A phenylalanine on a loop is the landmark of this site on the target, a thioredoxin-like [2Fe-2S] ferredoxin from Erysipelotrichaceae. Two helices of a 94-residue minibinder gather around its ring and extend across a neighboring target helix.

Target sequence: MITIEICIGSACYVKGSNQAVTILQTLLKDKQWEDKVEIKGSFCMQSCQGGHGLGIKINGRQMLGVGLHNIQEVVEEEVLALLS

Starting binder: SDENRESIRNTVKLIVMMIEDEIDEEDEEKIRRFAEHLYEVIEILKEFVDEDDEEAIRIIEQILEVLKRDDEDPREKLKKALKLLKRLLEVLKN

Computed backbone of the complex, before any changes:
Amino acid sequence: MITIEICIGSACYVKGSNQAVTILQTLLKDKQWEDKVEIKGSFCMQSCQGGHGLGIKINGRQMLGVGLHNIQEVVEEEVLALLS
Amino acid sequence: SDENRESIRNTVKLIVMMIEDEIDEEDEEKIRRFAEHLYEVIEILKEFVDEDDEEAIRIIEQILEVLKRDDEDPREKLKKALKLLKRLLEVLKN
Repeated sequence: MITIEICIGSACYVKGSNQAVTILQTLLKDKQWEDKVEIKGSFCMQSCQGGHGLGIKINGRQMLGVGLHNIQEVVEEEVLALLS
Repeated sequence: SDENRESIRNTVKLIVMMIEDEIDEEDEEKIRRFAEHLYEVIEILKEFVDEDDEEAIRIIEQILEVLKRDDEDPREKLKKALKLLKRLLEVLKN
């Protein structure tokens, strides 16, 4: 089981984490990954002050530079690599 | 709008899962911090709910009232909030 952890704390909400949740859930449906991939929420990832985008980890690995513009591509690419 | 309700519903589903995972946490300080974070997120979530969604707003306000109590066991606050969030999911299905 691959775990995607997305920060939905108040600071990440301003950056669009609510829309990101919908994007990720739609991606899992479109790829039929619901039995292989789970999405979990987190209130605190304490990652960056540097404005590096949304807090997201895939199987514990923190992904950097993720925002609404690229989250689908970043996650799809990483999950495909893990499934291979 | 229907897209807005679905976005809110998807976030609430994650929150329900997070509470279900946290409810058995033995560290009281972690539970208290979790409840504080939850309050902040629910406050923001209320801002995204359509203002004519009166029942959803009423339930969210009940959740906020439960979570802001400072004289109650944080675990009991989370149990109450969980029940209200599940009702919110049903209201948002329409």

All structures and outcomes here are computed predictions of the interface, not measurements. Every mutation is in the binder, and each mutant is built on and compared with the reference, the best design so far.

Q: Ile15, on the binder's first helix, grazes the target's Ile8. What comes of changing isoleucine 15 to leucine?

A: Predicted binding is about the same, so the reference stays. Leucine packs against the target's Ile8 and Phe43, without evident benefit.

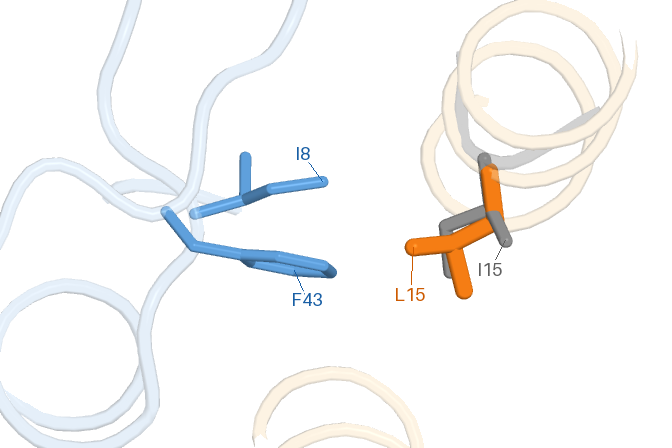
Isoleucine 15 to leucine near the target's Ile8 and Phe43, with the old side chain gray, the new one orange and target residues blue. Only one of the repeated predictions is pictured each time, with dashes for its possible hydrogen bonds; a bond that most other predictions lack is treated as absent in the text.

Q: And isoleucine 15 to glutamate, at that same light contact?

A: This mutant is expected to be a far weaker binder, and it cannot be placed reliably on the target. Burying a charge beside hydrophobic side chains is probably costly.

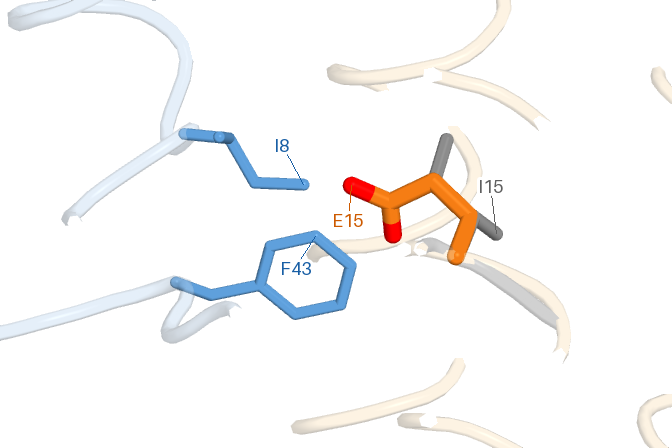
Isoleucine 15 to glutamate, overlaid on the earlier pose near the target's Ile8 and Phe43.

Q: On the second helix, Leu45 only brushes the target's Tyr13. What about leucine 45 to isoleucine?

A: We expect a stronger binder, and it becomes the reference. Isoleucine packs against Tyr13, perhaps because its earlier branching suits the ring, and the binder's Ser7 gains a hydrogen bond to the target's Asn18.

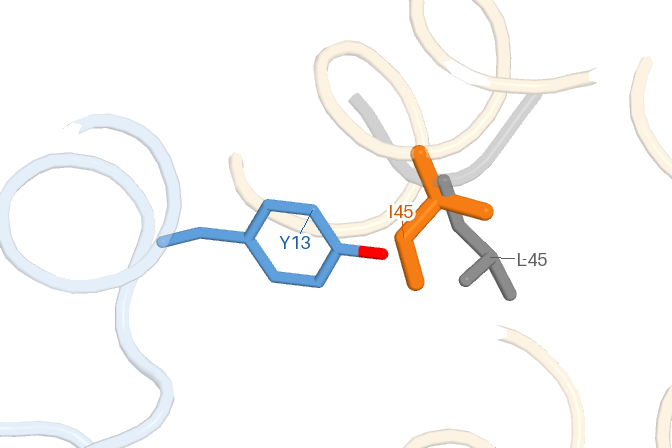
Leucine 45 to isoleucine beside the target's Tyr13.

Q: Phe34, on the second helix, rests on the target's Phe43. How does phenylalanine 34 to tyrosine fare?

A: It is expected to be a weaker binder. The ring still meets Phe43, so the contacts offer no explanation, though the added hydroxyl may be poorly accommodated.

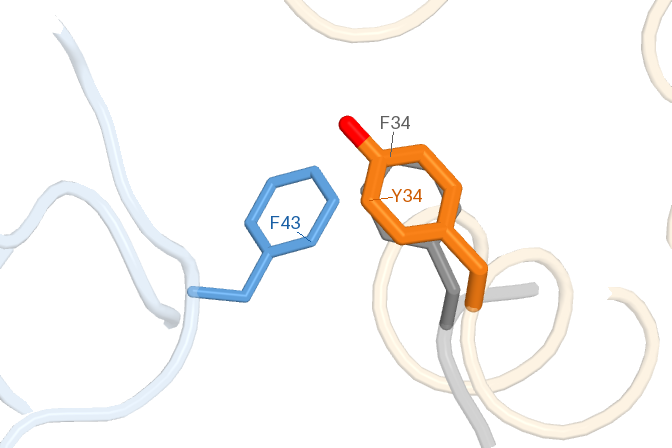
Phenylalanine 34 to tyrosine beside the target's Phe43.

Q: Leu14, on the first helix, lies against the target's Val21 and Ile39. Suppose we change leucine 14 to tyrosine?

A: A far weaker binder is expected, with no trustworthy model of the complex. The ring is probably too bulky for this spot between the target's helix and strand.

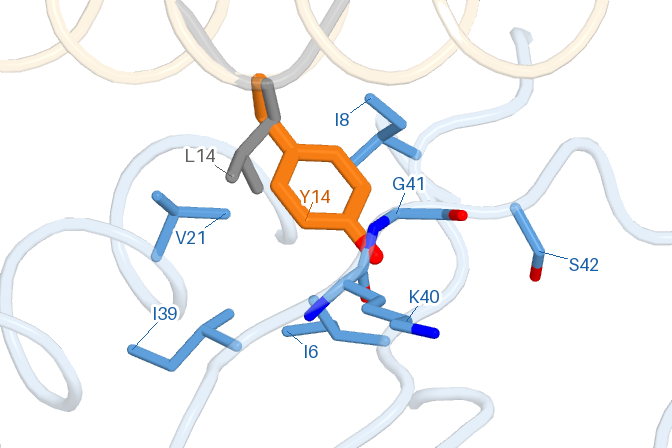
Leucine 14 to tyrosine, overlaid on the earlier pose near the target's Val21, Ile39 and Gly41.

Q: Ser7, on the first helix, hydrogen-bonds to the target's Asn18. What does serine 7 to asparagine do?

A: The mutant is expected to bind about as well, and is set aside. Asparagine packs against the target's Asn18 and Gln19 and bonds to Thr22, apparently an even trade.

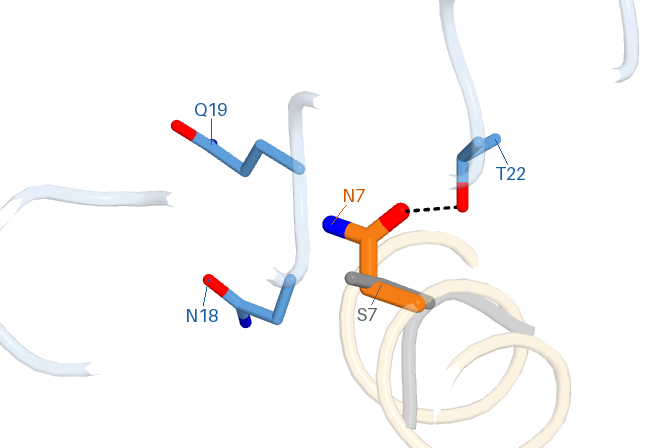
Serine 7 to asparagine near the target's Asn18, Gln19 and Thr22.

Q: The binder's Asn10 hydrogen-bonds to the target's Thr22 and Gln25. What happens with asparagine 10 to glycine?

A: Predicted strength hardly moves, and the reference stands. Glycine bonds to Gln25 through its backbone, which suggests that the side chain is dispensable here.

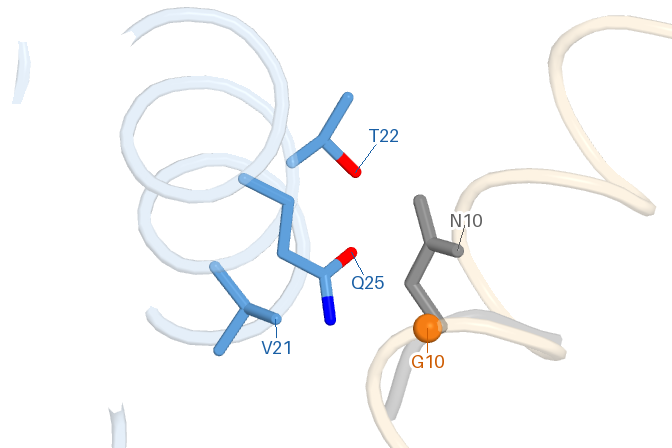
Asparagine 10 to glycine near the target's Thr22 and Gln25.

Q: The binder's Ser7 bonds to the target's Asn18, and the binder's Ile8 skims the target's Tyr13. What if serine 7 to asparagine accompanies isoleucine 8 to asparagine?

A: Together they give what is expected to be a stronger binder, and both are kept. Asn7 repeats its earlier contacts, while Asn8 hydrogen-bonds to Tyr13. Since Asn7 alone made little difference, the gain likely comes from Asn8 or from the pairing.

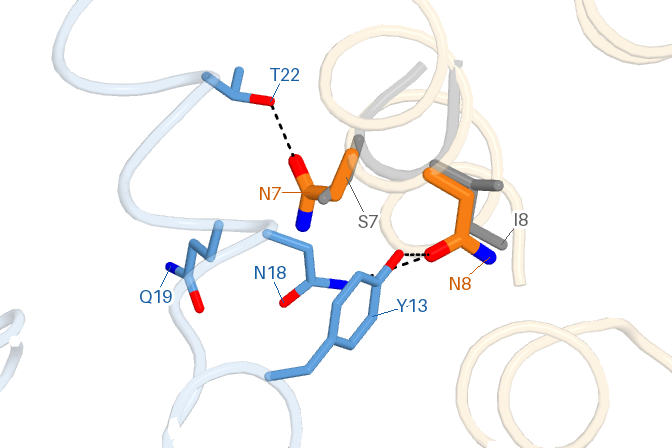
Serine 7 to asparagine and isoleucine 8 to asparagine near the target's Tyr13, Asn18, Gln19 and Thr22.

Q: The binder's Glu3 just reaches the target's Gln19, while its Leu14 packs on the target's Val21 and Ile39. How about glutamate 3 to glutamine with leucine 14 to valine?

A: We expect a comparable binder, so neither is kept. Gln3 grazes the target's Thr22, and Val14 lightly touches Val21, Ile39 and their neighbors. A smaller hydrophobic residue seems tolerable, at least in this pair.

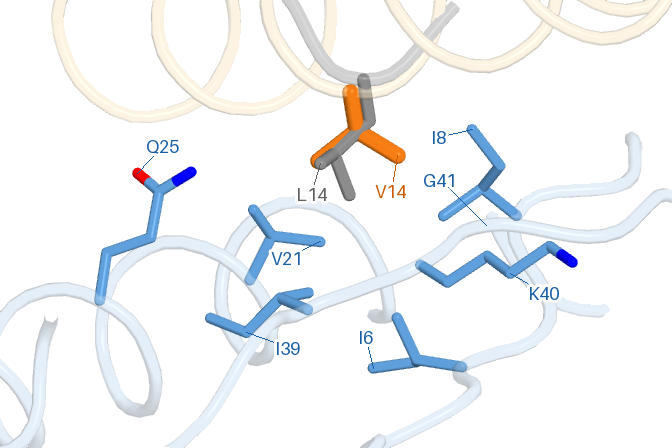
Leucine 14 to valine near the target's Val21, Ile39 and Gly41.

Q: Ile44, on the second helix, packs against the target's Ser10, Tyr13 and Val14. What follows from isoleucine 44 to threonine?

A: The mutant is expected to be a stronger binder and takes over as the reference. Threonine retains the Tyr13 contact and hydrogen-bonds to Ser10, as does the backbone of the binder's Glu40. A small hydroxyl side chain may suit this partly polar patch.

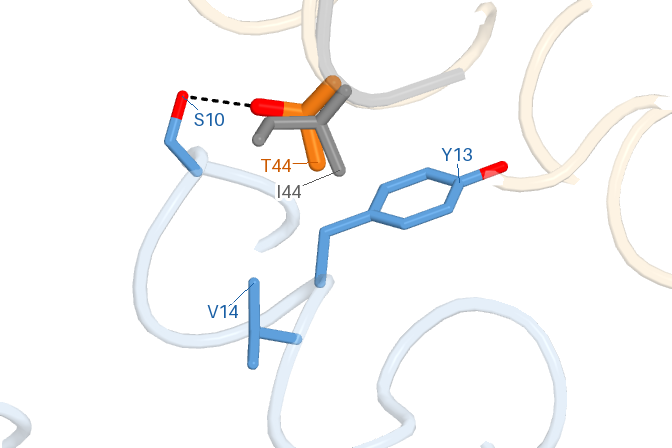
Isoleucine 44 to threonine near the target's Ser10, Tyr13 and Val14.

Q: Back at the binder's Asn10, bonded to the target's Thr22 and Gln25, what of asparagine 10 to histidine?

A: Here a weaker binder is expected. Histidine packs on Thr22 without either bond, and the binder's Asn8 loses its bond to the target's Asn18. Since glycine was tolerated, the ring's bulk may be the problem.

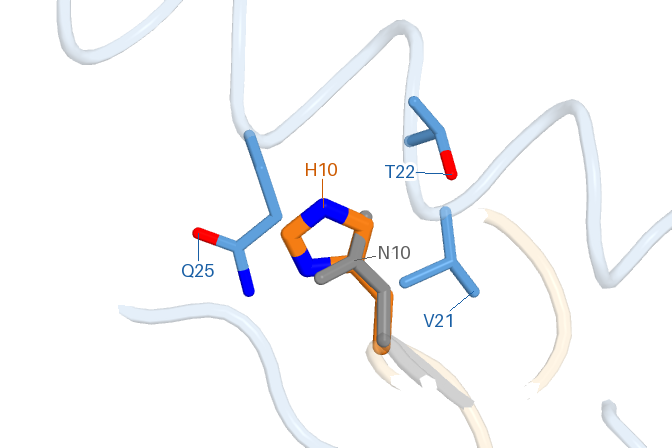
Asparagine 10 to histidine near the target's Thr22 and Gln25.

Q: The binder's Ile45 sits against the target's Tyr13. How does isoleucine 45 to tyrosine compare?

A: It should be a weaker binder, by prediction. The new ring still meets Tyr13, but the binder's Thr11 no longer does, hinting that the larger residue disturbs nearby packing.

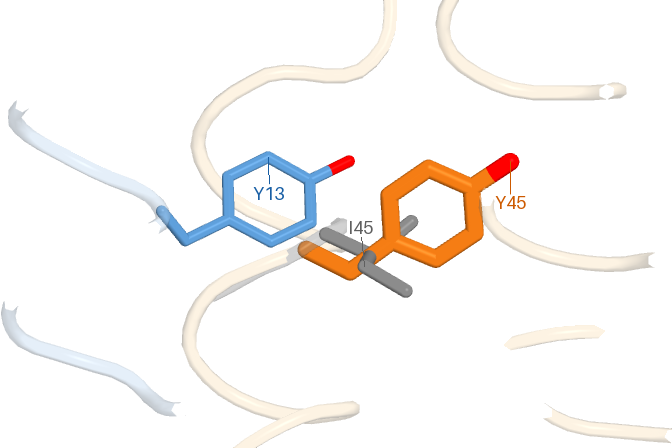
Isoleucine 45 to tyrosine beside the target's Tyr13.

Q: Where the binder's Leu14 meets the target's Val21 and Ile39, what does leucine 14 to methionine bring?

A: The expectation is a weaker binder. Methionine keeps those contacts and adds the target's Ile6, Ile8 and Gly41, so lost contact is no explanation. A long, flexible chain may be costly to fix in place.

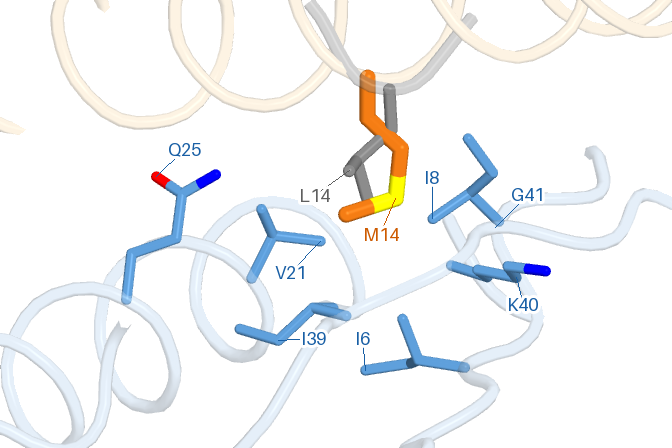
Leucine 14 to methionine near the target's Ile6, Ile8, Val21, Ile39 and Gly41.

Q: And isoleucine 45 to arginine, where the binder packs on the target's Tyr13?

A: This mutant is expected to be a weaker binder. Arginine hydrogen-bonds to the target's Ser17, Asn18 and Ile8 backbone, but the binder's Asn8 and Thr11 lose their hold on Tyr13. The new bonds may not repay that disruption and the burial of a charge.

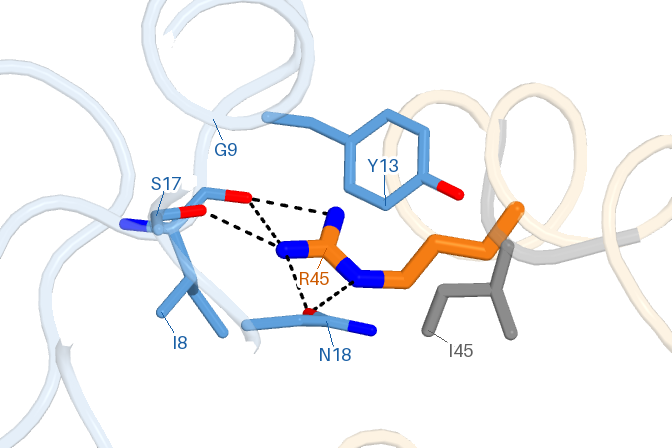
Isoleucine 45 to arginine near the target's Ile8, Tyr13, Ser17 and Asn18.

Q: The binder's Leu14 covers the target's Val21 and Ile39, and its Phe34 meets the target's Phe43. What about leucine 14 to serine with phenylalanine 34 to isoleucine?

A: We expect a far weaker binder. Ser14 shifts to the target's Lys40 and forms a backbone bond with Gly41, while Ile34 scarcely reaches Phe43. A new salt bridge from the binder's Asp21 to Lys40 apparently cannot replace the lost hydrophobic packing, though neither mutation can be blamed alone.

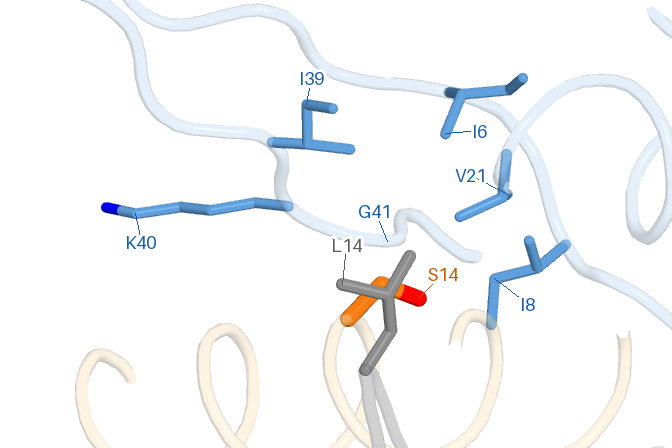
Leucine 14 to serine near the target's Val21, Ile39, Lys40 and Gly41.

Q: Met18, on the first helix, spans the target's Ile8, Gly41, Ser42 and Phe43. What results from methionine 18 to leucine?

A: An equally strong binder, roughly, is expected, and methionine stays. Leucine loses Ile8 but keeps the rest, which seems sufficient.

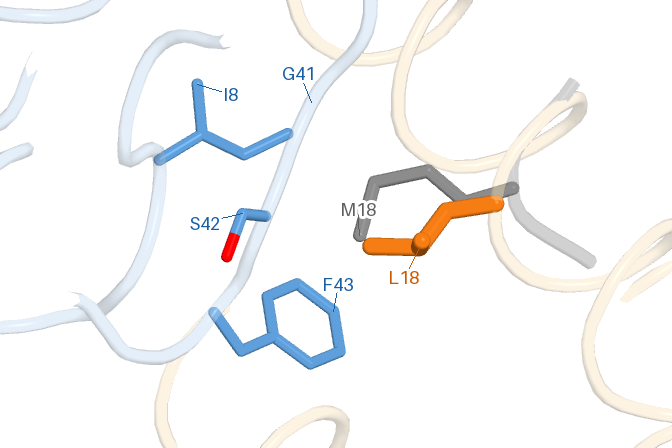
Methionine 18 to leucine near the target's Ile8, Gly41, Ser42 and Phe43.

Q: Thr11, on the first helix, packs against the target's Ile8 and Tyr13. What does threonine 11 to leucine do?

A: It is expected to be a stronger binder and becomes the reference. Leucine keeps both contacts and reaches the target's Asn18, to which the binder's Asn4 now bonds. Fuller hydrophobic packing probably outweighs the loss of hydrogen bonds to the target's Ser10 and Gln25.

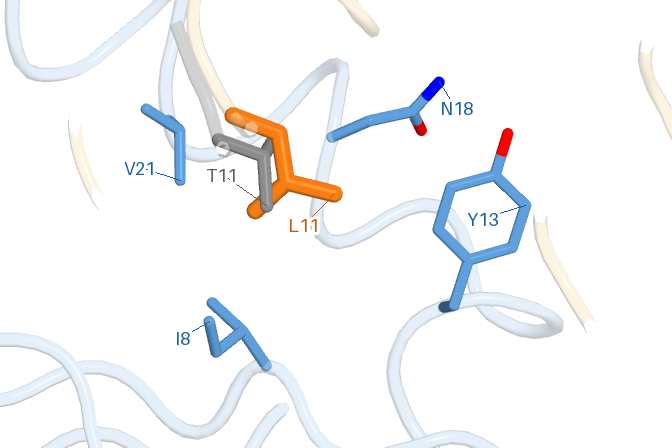
Threonine 11 to leucine near the target's Ile8, Tyr13, Asn18 and Val21.

This mutant is the best overall, carrying Asn7, Asn8, Leu11, Thr44 and Ile45. Its interface is confidently modelled, and it is expected to be a far stronger binder than the starting design.

Final binder: SDENRENNRNLVKLIVMMIEDEIDEEDEEKIRRFAEHLYEVIETIKEFVDEDDEEAIRIIEQILEVLKRDDEDPREKLKKALKLLKRLLEVLKN

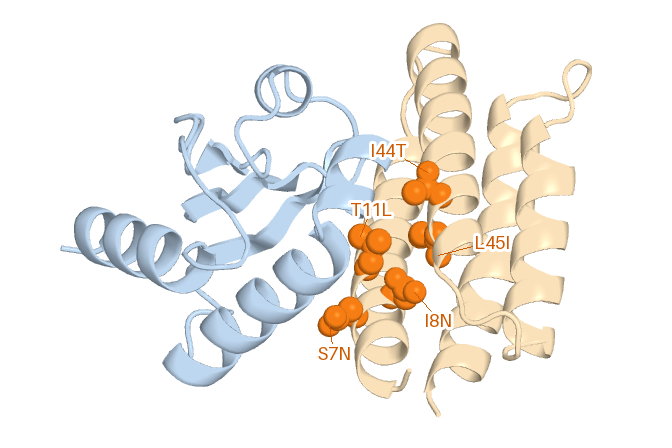
The final complex, with the target pale blue, the binder pale orange and side chains that differ from the start as orange spheres.

The predictions favor a hydrophobic center. The target's Phe43 is surrounded by the binder's Met18, Phe34, His37, Leu38 and Val41, with leucine also acceptable at 18. The target's Ile8, Val21 and Ile39 suit medium aliphatic side chains: leucine at binder positions 11 and 14, and isoleucine or leucine at 15. Around the target's Tyr13, the favored binder residues are compact Thr44 and Ile45, alongside Phe48 and a hydrogen-bonding Asn8. Small polar residues at binder positions 4, 7 and 10 meet the target's Asn18 and Thr22, although their individual bonds seem replaceable.

The predictions disfavor glutamate at binder position 15, arginine at 45, histidine at 10, methionine at 14, tyrosine at 14, 34 or 45, and shrinking 14 and 34 together. On this surface, a side chain that fits appears to matter more than one that simply adds contacts.